A methionine on one of the target's helices sat at the heart of this site, its greasy side chain lying near an exposed strand edge. The target was a THIF-type NAD/FAD binding fold domain-containing protein from Paenibacillus, possibly just one domain of it, and the binder was a 90-residue minibinder. All structures and binding outcomes here were computed, and none was measured.

Target sequence: MVNLLKLTPTYKSLYYYIVLIGAGGNGGYTVQRLTKMMSAFSEVSSFLMIADPDTVEQKNILRQPFISSDIGLKKSEVLAKRYGGTYGLKLGSYPESYVESVEQIEKLFSLTDYRHKRTQLIQKVLIGAVDNVRP

Starting binder: HDPPLLFWAIVEVEDRTYARDIRELESDDPDELVFEVDQVNARTGRRRRYTATFTDDGATVEGDDESGLYVAQNARALAMLFLVPPPDDR

Backbone model:
Amino acid sequence: MVNLLKLTPTYKSLYYYIVLIGAGGNGGYTVQRLTKMMSAFSEVSSFLMIADPDTVEQKNILRQPFISSDIGLKKSEVLAKRYGGTYGLKLGSYPESYVESVEQIEKLFSLTDYRHKRTQLIQKVLIGAVDNVRP
Amino acid sequence: HDPPLLFWAIVEVEDRTYARDIRELESDDPDELVFEVDQVNARTGRRRRYTATFTDDGATVEGDDESGLYVAQNARALAMLFLVPPPDDR
Repeated sequence: MVNLLKLTPTYKSLYYYIVLIGAGGNGGYTVQRLTKMMSAFSEVSSFLMIADPDTVEQKNILRQPFISSDIGLKKSEVLAKRYGGTYGLKLGSYPESYVESVEQIEKLFSLTDYRHKRTQLIQKVLIGAVDNVRP
Repeated sequence: HDPPLLFWAIVEVEDRTYARDIRELESDDPDELVFEVDQVNARTGRRRRYTATFTDDGATVEGDDESGLYVAQNARALAMLFLVPPPDDR
């Protein structure tokens, strides 16, 4: 039997700090899949930060996981509230600007004061959802 | 014919960095999510490919890397997509 969370003697558990850049296109579906898995994963602490300054528009309703009442709201905030509430998860949102630099990425990993123990191995995960908007 | 990329991920743990391309594969079972993961170690260039299958009952990983290291017992885990190999001390 292989333990997928095989840890060193120094670390007893994992912590995933996840930053998702982009909530449109595949980003919304990525959030749905991630939060479902985060809610089922009782052995590991995790946090998801969703960064996207775009607002929900009428054109998004049929092709992305948004509903009519979301129109005019920030995509990142809508997803964080909806899936955080649905799964009882701590989710963050960063609707202030597009993330285009290393400095902004580093800021996103510093925005919340996540508590970790010396026995937790921290994994930082940066995710970009692929769609037609990726230049 | 590669399936379309769903997302990419960069995983950093301690001083190690791994890049991943995540593709969702078709499944006939509506209760099943199947992902193909292509991973590369940023320092060494070593590549690993594995399939992560996620169901209501748990998750499994099957790899085709040289060691078979990622053939695992069922586990319900986000870690199935972001599996990090043991430190390279050899």

Initially, the binder's first strand paired with the target's through backbone hydrogen bonds to Lys124, Leu126 and Gly128. Binder residues Phe54, Leu78 and Leu81 gathered around that methionine, Met37. In each round, a script mutated the parent sequence, meaning the best binder so far.

Round 1 put isoleucine in place of Leu33 and valine in place of Arg47. Honestly, the mutant looked like an improvement in predicted binding. Leu33 had only grazed the target's Arg33, whereas isoleucine, a branched residue suited to strands, rested against it. Position 47 had no lasting contact either way. The binder's Leu6 and Glu24 also picked up the target's Tyr29. Both mutations were kept.

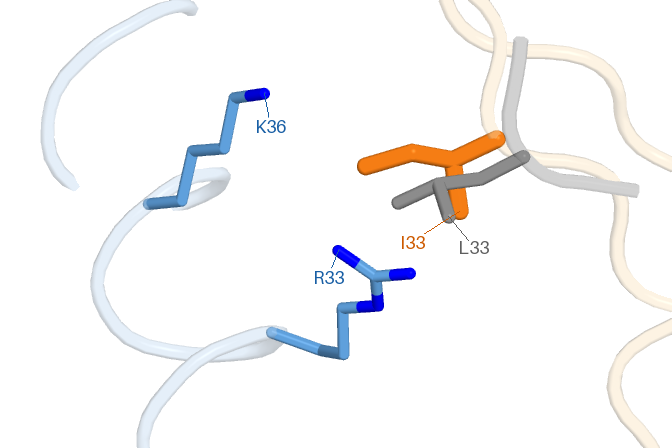
Isoleucine in place of Leu33 near the target's Arg33 and Lys36, with the old side chain gray, the new one orange and target residues blue. In every panel, a dashed line is a polar contact in that particular model; the text counts only contacts that most of the models share.

Round 2 brought threonine in place of Glu66, alanine in place of Asn74 and proline in place of Ala77. This binder was predicted to outperform its parent. Ala77 had touched the target's Phe41, and the proline ring reached Met37 too, plausibly covering more of that oily patch. Thr66 and Ala74 merely brushed the target's Val2 and Leu4. All three carried forward.

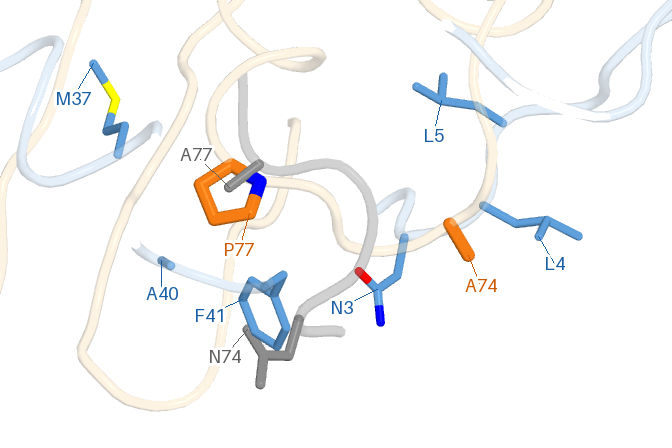
Proline in place of Ala77 and alanine in place of Asn74, with the target's Leu4, Met37 and Phe41.

Round 3 tried arginine in place of Gln39, aspartate in place of Leu69 and glutamate in place of Gln73. My read was a probable gain in modelled affinity. Position 39 stayed clear of the target, position 69 lost a faint contact, and position 73 traded packing on the target's Leu7 for light touches around Lys12. That explained little, but elsewhere the binder's Val71 gained the target's Leu14, and its Pro87 gained Tyr11 and Leu121. This became the parent sequence.

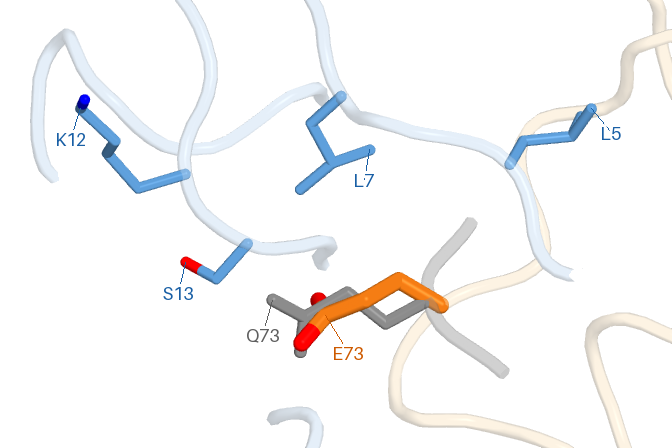
Glutamate in place of Gln73, with the target's Leu5, Leu7, Lys12 and Ser13.

Round 4 used glutamine in place of Glu14, leucine in place of Glu24 and isoleucine in place of Val71. The computed outcome, relative to the parent, was a large loss, with no reliable pose. Glu14 had hydrogen-bonded to the target's Tyr11, while Glu24 had bonded to Tyr29 and formed a salt bridge with Arg33. Removing those charges may have been costly. The parent stayed.

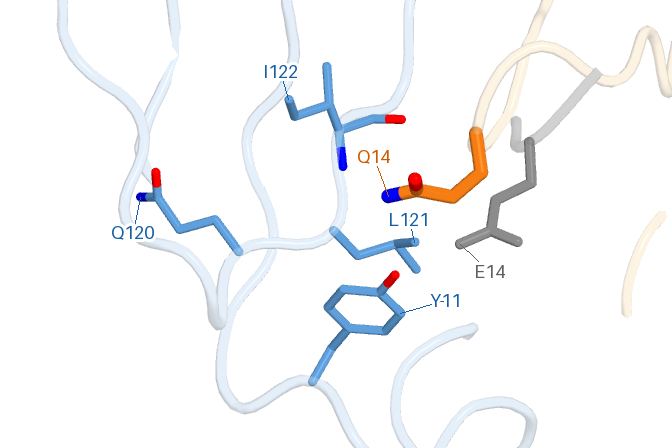
Glutamine in place of Glu14, with the target's Tyr11 and Leu121.

Round 5 placed alanine in place of Val13, glutamine in place of Glu14 and tyrosine in place of Phe35. The mutant looked like a big step backward in predicted binding, and its placement was uncertain. Val13 had lain against the target's Leu121 and Gln123, and Phe35 against Arg33 and Met37. Alanine offers less surface and tyrosine adds a polar hydroxyl, so any of the three mutations could have hurt.

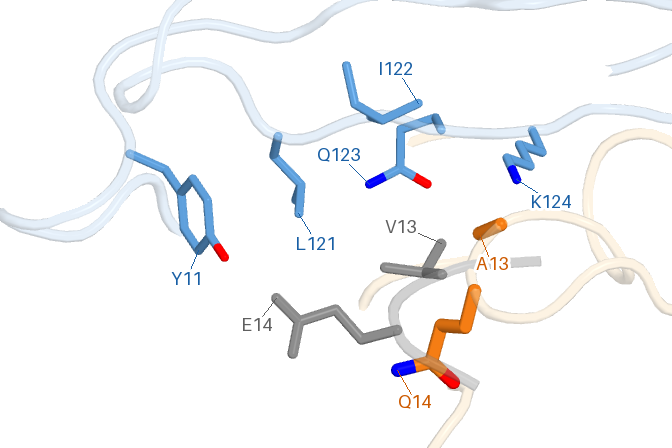
Alanine in place of Val13 and glutamine in place of Glu14, with the target's Tyr11, Leu121 and Gln123.

Round 6 combined isoleucine in place of Val71, glutamine in place of Arg76 and phenylalanine in place of Leu78. This binder roughly matched its parent in predicted binding. Phe78 kept leucine's target partners (Tyr16, Ile18, Met37 and Met38) and added Ser46, suggesting room for a ring. Gln76 reached the target's Tyr16 as the binder's Phe82 left it. Ile71 lost the target's Leu5 but seemed tolerable, pointing suspicion for round 4 toward the glutamate replacements. The parent was retained.

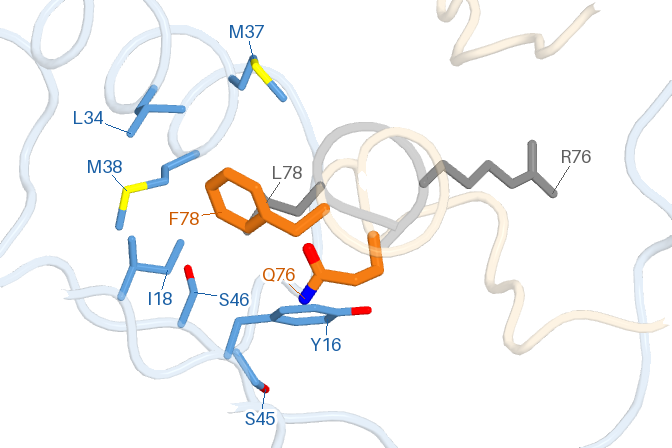
Phenylalanine in place of Leu78 and glutamine in place of Arg76, with the target's Tyr16, Ile18, Met37, Met38 and Ser46.

Round 7 introduced tryptophan in place of Ile10, phenylalanine in place of Glu73 and serine in place of Phe82. I read this as a steep drop in expected affinity, with no trustworthy pose. Phe82 had covered the target's Tyr16 and Val125, which little serine could hardly do. Tryptophan may also have crowded the strand where Ile10 had paired with the target's Leu126.

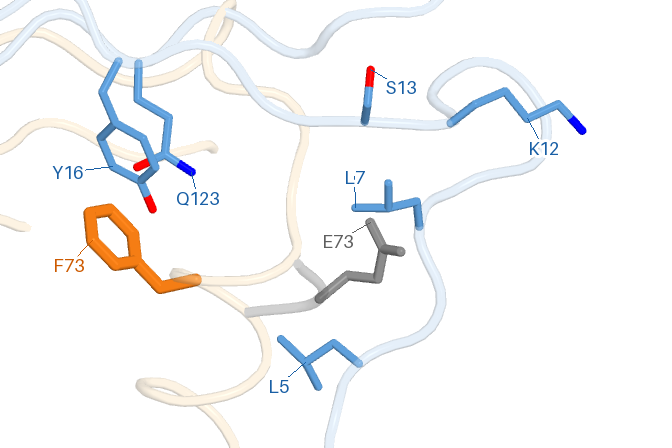
Phenylalanine in place of Glu73, overlaid on the parent's pose, with the target's Leu7, Lys12 and Ser13.

Round 8 had tyrosine in place of Phe7, arginine in place of Glu12 and tyrosine in place of Phe54. Against the parent, the predicted result was a heavy loss. Arg12 kept the backbone bond to the target's Lys124, and Tyr54 stayed on Met37. Tyr7 held the target's Ile127 but swapped Thr30 for Ala129, while the binder's Leu5 and Leu6 lost their packing. The new hydroxyl may have unsettled that end of the strand.

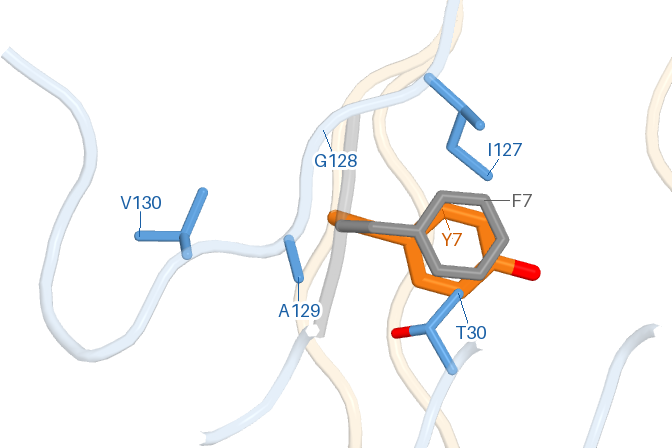
Tyrosine in place of Phe7, with the target's Thr30, Ile127 and Ala129.

Round 9 set isoleucine in place of Ala74 and leucine in place of Ala75. Frankly, the mutant looked far weaker in the prediction, and no convincing complex emerged. Ala74 had made no stable contact and Ala75 only skimmed the target's Phe41, so lost contacts offered little explanation. Perhaps the loop lacked room for larger side chains.

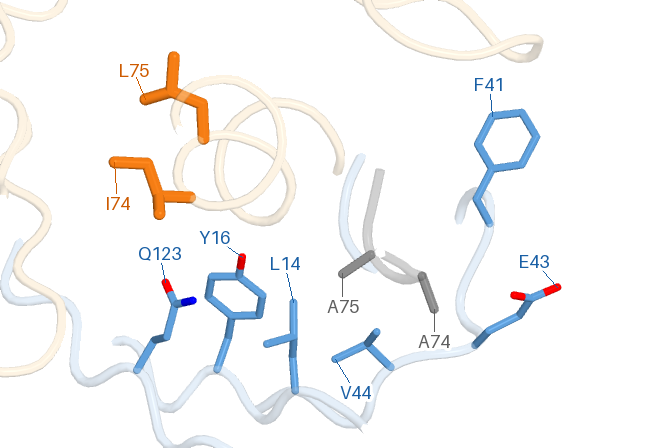
Isoleucine in place of Ala74 and leucine in place of Ala75, overlaid on the parent's pose, with the target's Tyr16, Phe41 and Glu43.

Round 10 tested leucine in place of Ile10, proline in place of Val71 and alanine in place of Met80. This binder was predicted to fall far short of its parent and had no dependable pose. Val71 had nestled among the target's Leu5, Leu14 and Leu121, and proline could have bent that loop away. Leucine might also have weakened the pairing strand, whereas Met80 had only a slight contact to lose.

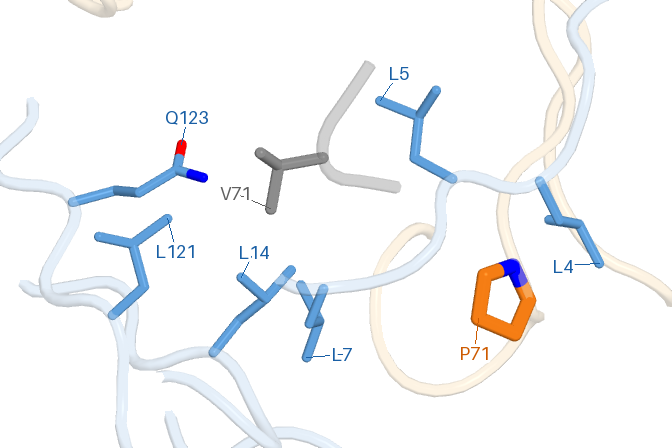
Proline in place of Val71, overlaid on the parent's pose, with the target's Leu5, Leu14 and Leu121.

Round 11 paired valine in place of Ile10 with asparagine in place of Glu12. My read was a sharp fall in modelled affinity, with the pose unresolved. The original residues had bonded to the target's Leu126 and Lys124 through their backbones. Side chains can still support such bonds by stabilizing a strand, and asparagine is a poor strand former, though valine's part was not separable.

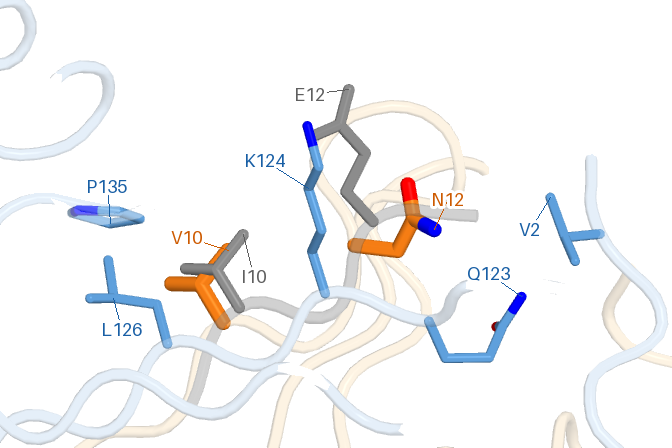
Valine in place of Ile10 and asparagine in place of Glu12, with the target's Lys124 and Leu126.

Round 12 put isoleucine in place of Leu6 and isoleucine in place of Val61. The computed outcome was a loss relative to the parent. Ile6 kept the backbone bond to the target's Val130 but packed there instead of on Asn26 and Tyr29, and the binder's Glu24 lost Tyr29 too. Ile61 let go of the target's Val2. Side-chain shape seemed to matter even among similarly greasy residues.

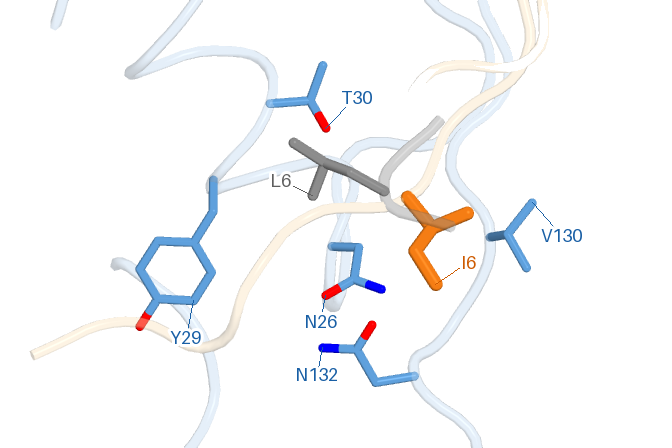
Isoleucine in place of Leu6, with the target's Asn26, Tyr29 and Val130.

Round 13 brought alanine in place of Glu14 and phenylalanine in place of Val84. The mutant looked like a major setback for predicted binding. Alanine lost both the hydrogen bond to the target's Tyr11 and the packing on Leu121, while Phe84 found no steady partner. The pose shifted, and the binder's Val71 left the target's Leu14 and Leu121, suggesting that Glu14 had helped anchor this corner.

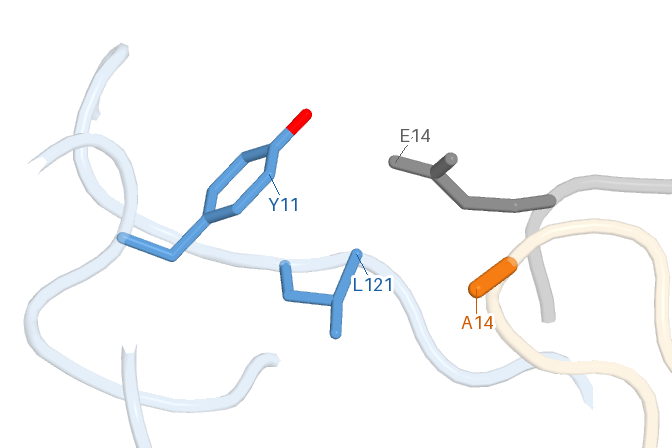
Alanine in place of Glu14, with the target's Tyr11 and Leu121.

Round 14 tried arginine in place of Glu14, asparagine in place of Leu78 and valine in place of Leu81. This binder badly underperformed its parent in the prediction and could not be placed reliably. Both leucines had covered the target's Met37, a job for which polar asparagine and shorter valine seemed ill suited. The charge reversal at position 14 was another suspect.

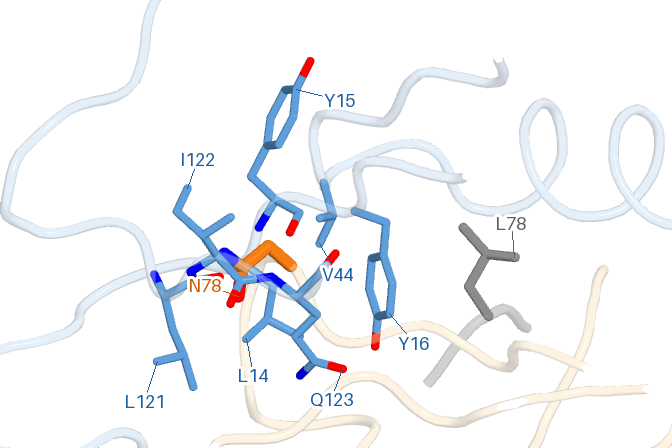
Asparagine in place of Leu78, overlaid on the parent's pose, with the target's Leu14, Tyr16 and Val44.

Round 15 used asparagine in place of Leu6, tyrosine in place of Glu24 and tyrosine in place of Phe35. I read it as a large loss in expected affinity. Asn6 kept its backbone bond but no longer packed on the target's Asn26 and Tyr29. Tyr24 lost the hydrogen bond and salt bridge, and Tyr35 only grazed the target's Arg33 and Met37. The grip on that helix apparently loosened throughout.

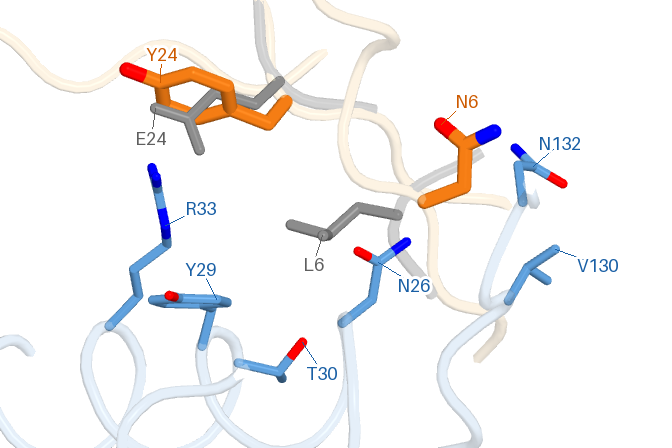
Asparagine in place of Leu6 and tyrosine in place of Glu24, with the target's Asn26, Tyr29 and Arg33.

Round 16 combined isoleucine in place of Ala9 with asparagine in place of Glu73. Measured against nothing but the parent's prediction, the computed outcome was a large loss. Ile9 pressed on the target's Ile127, which alanine had only brushed, and Asn73 drifted toward the target's N-terminus. The pose moved and the binder's Glu14 lost its bond to the target's Tyr11. Extra bulk at position 9 may have pushed the partners out of alignment.

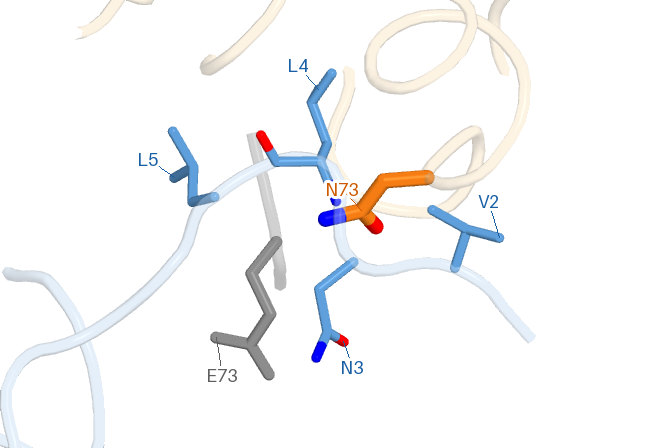
Asparagine in place of Glu73, with the old binder overlaid on the new pose and the target's Val2, Asn3, Leu4 and Leu5.

The best design overall came from round 3. It carried Ile33, Arg39, Val47, Thr66, Asp69, Glu73, Ala74 and Pro77, had a confidently modelled interface, and was predicted to bind far better than the starting binder.

Final binder: HDPPLLFWAIVEVEDRTYARDIRELESDDPDEIVFEVDRVNARTGRVRRYTATFTDDGATVEGDDTSGDYVAEAARPLAMLFLVPPPDDR

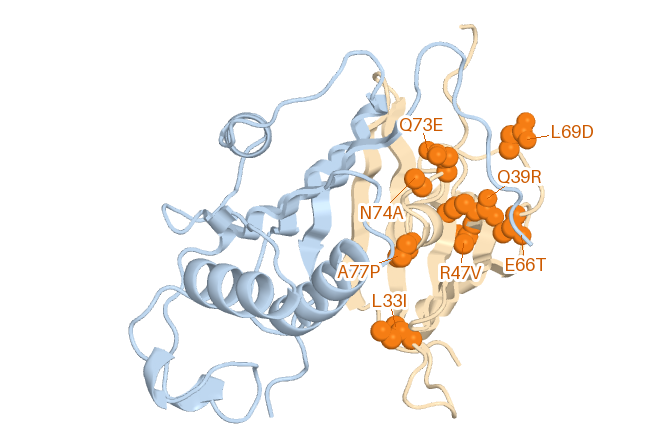
The final complex, with the target pale blue, the binder pale orange and side chains that differ from the start as orange spheres.

Since mutations always came in groups, lessons about single positions remained inferences. The predictions favored a binder strand paired along the target's Lys124 to Val130, with Leu6, Phe7, Trp8, Val11 and Val13 supplying nonpolar packing, and Ile10 and Glu12 left alone. Around the target's Met37, they favored hydrophobic binder residues: Phe35, Phe54, Pro77, Leu81 and leucine or possibly phenylalanine at 78. Nearby, the binder's Phe82 covered the target's Tyr16 and Val125, and valine or isoleucine at 71 suited its Leu14 and Leu121.

The predictions also favored two binder glutamates, Glu14 for the target's Tyr11 and Glu24 for its Tyr29 and Arg33, with the binder's Ile33 packed against that arginine. They argued against replacing those acids, adding polar groups to the hydrophobic contacts, putting proline at binder position 71, or enlarging the binder's alanines at 9, 74 and 75.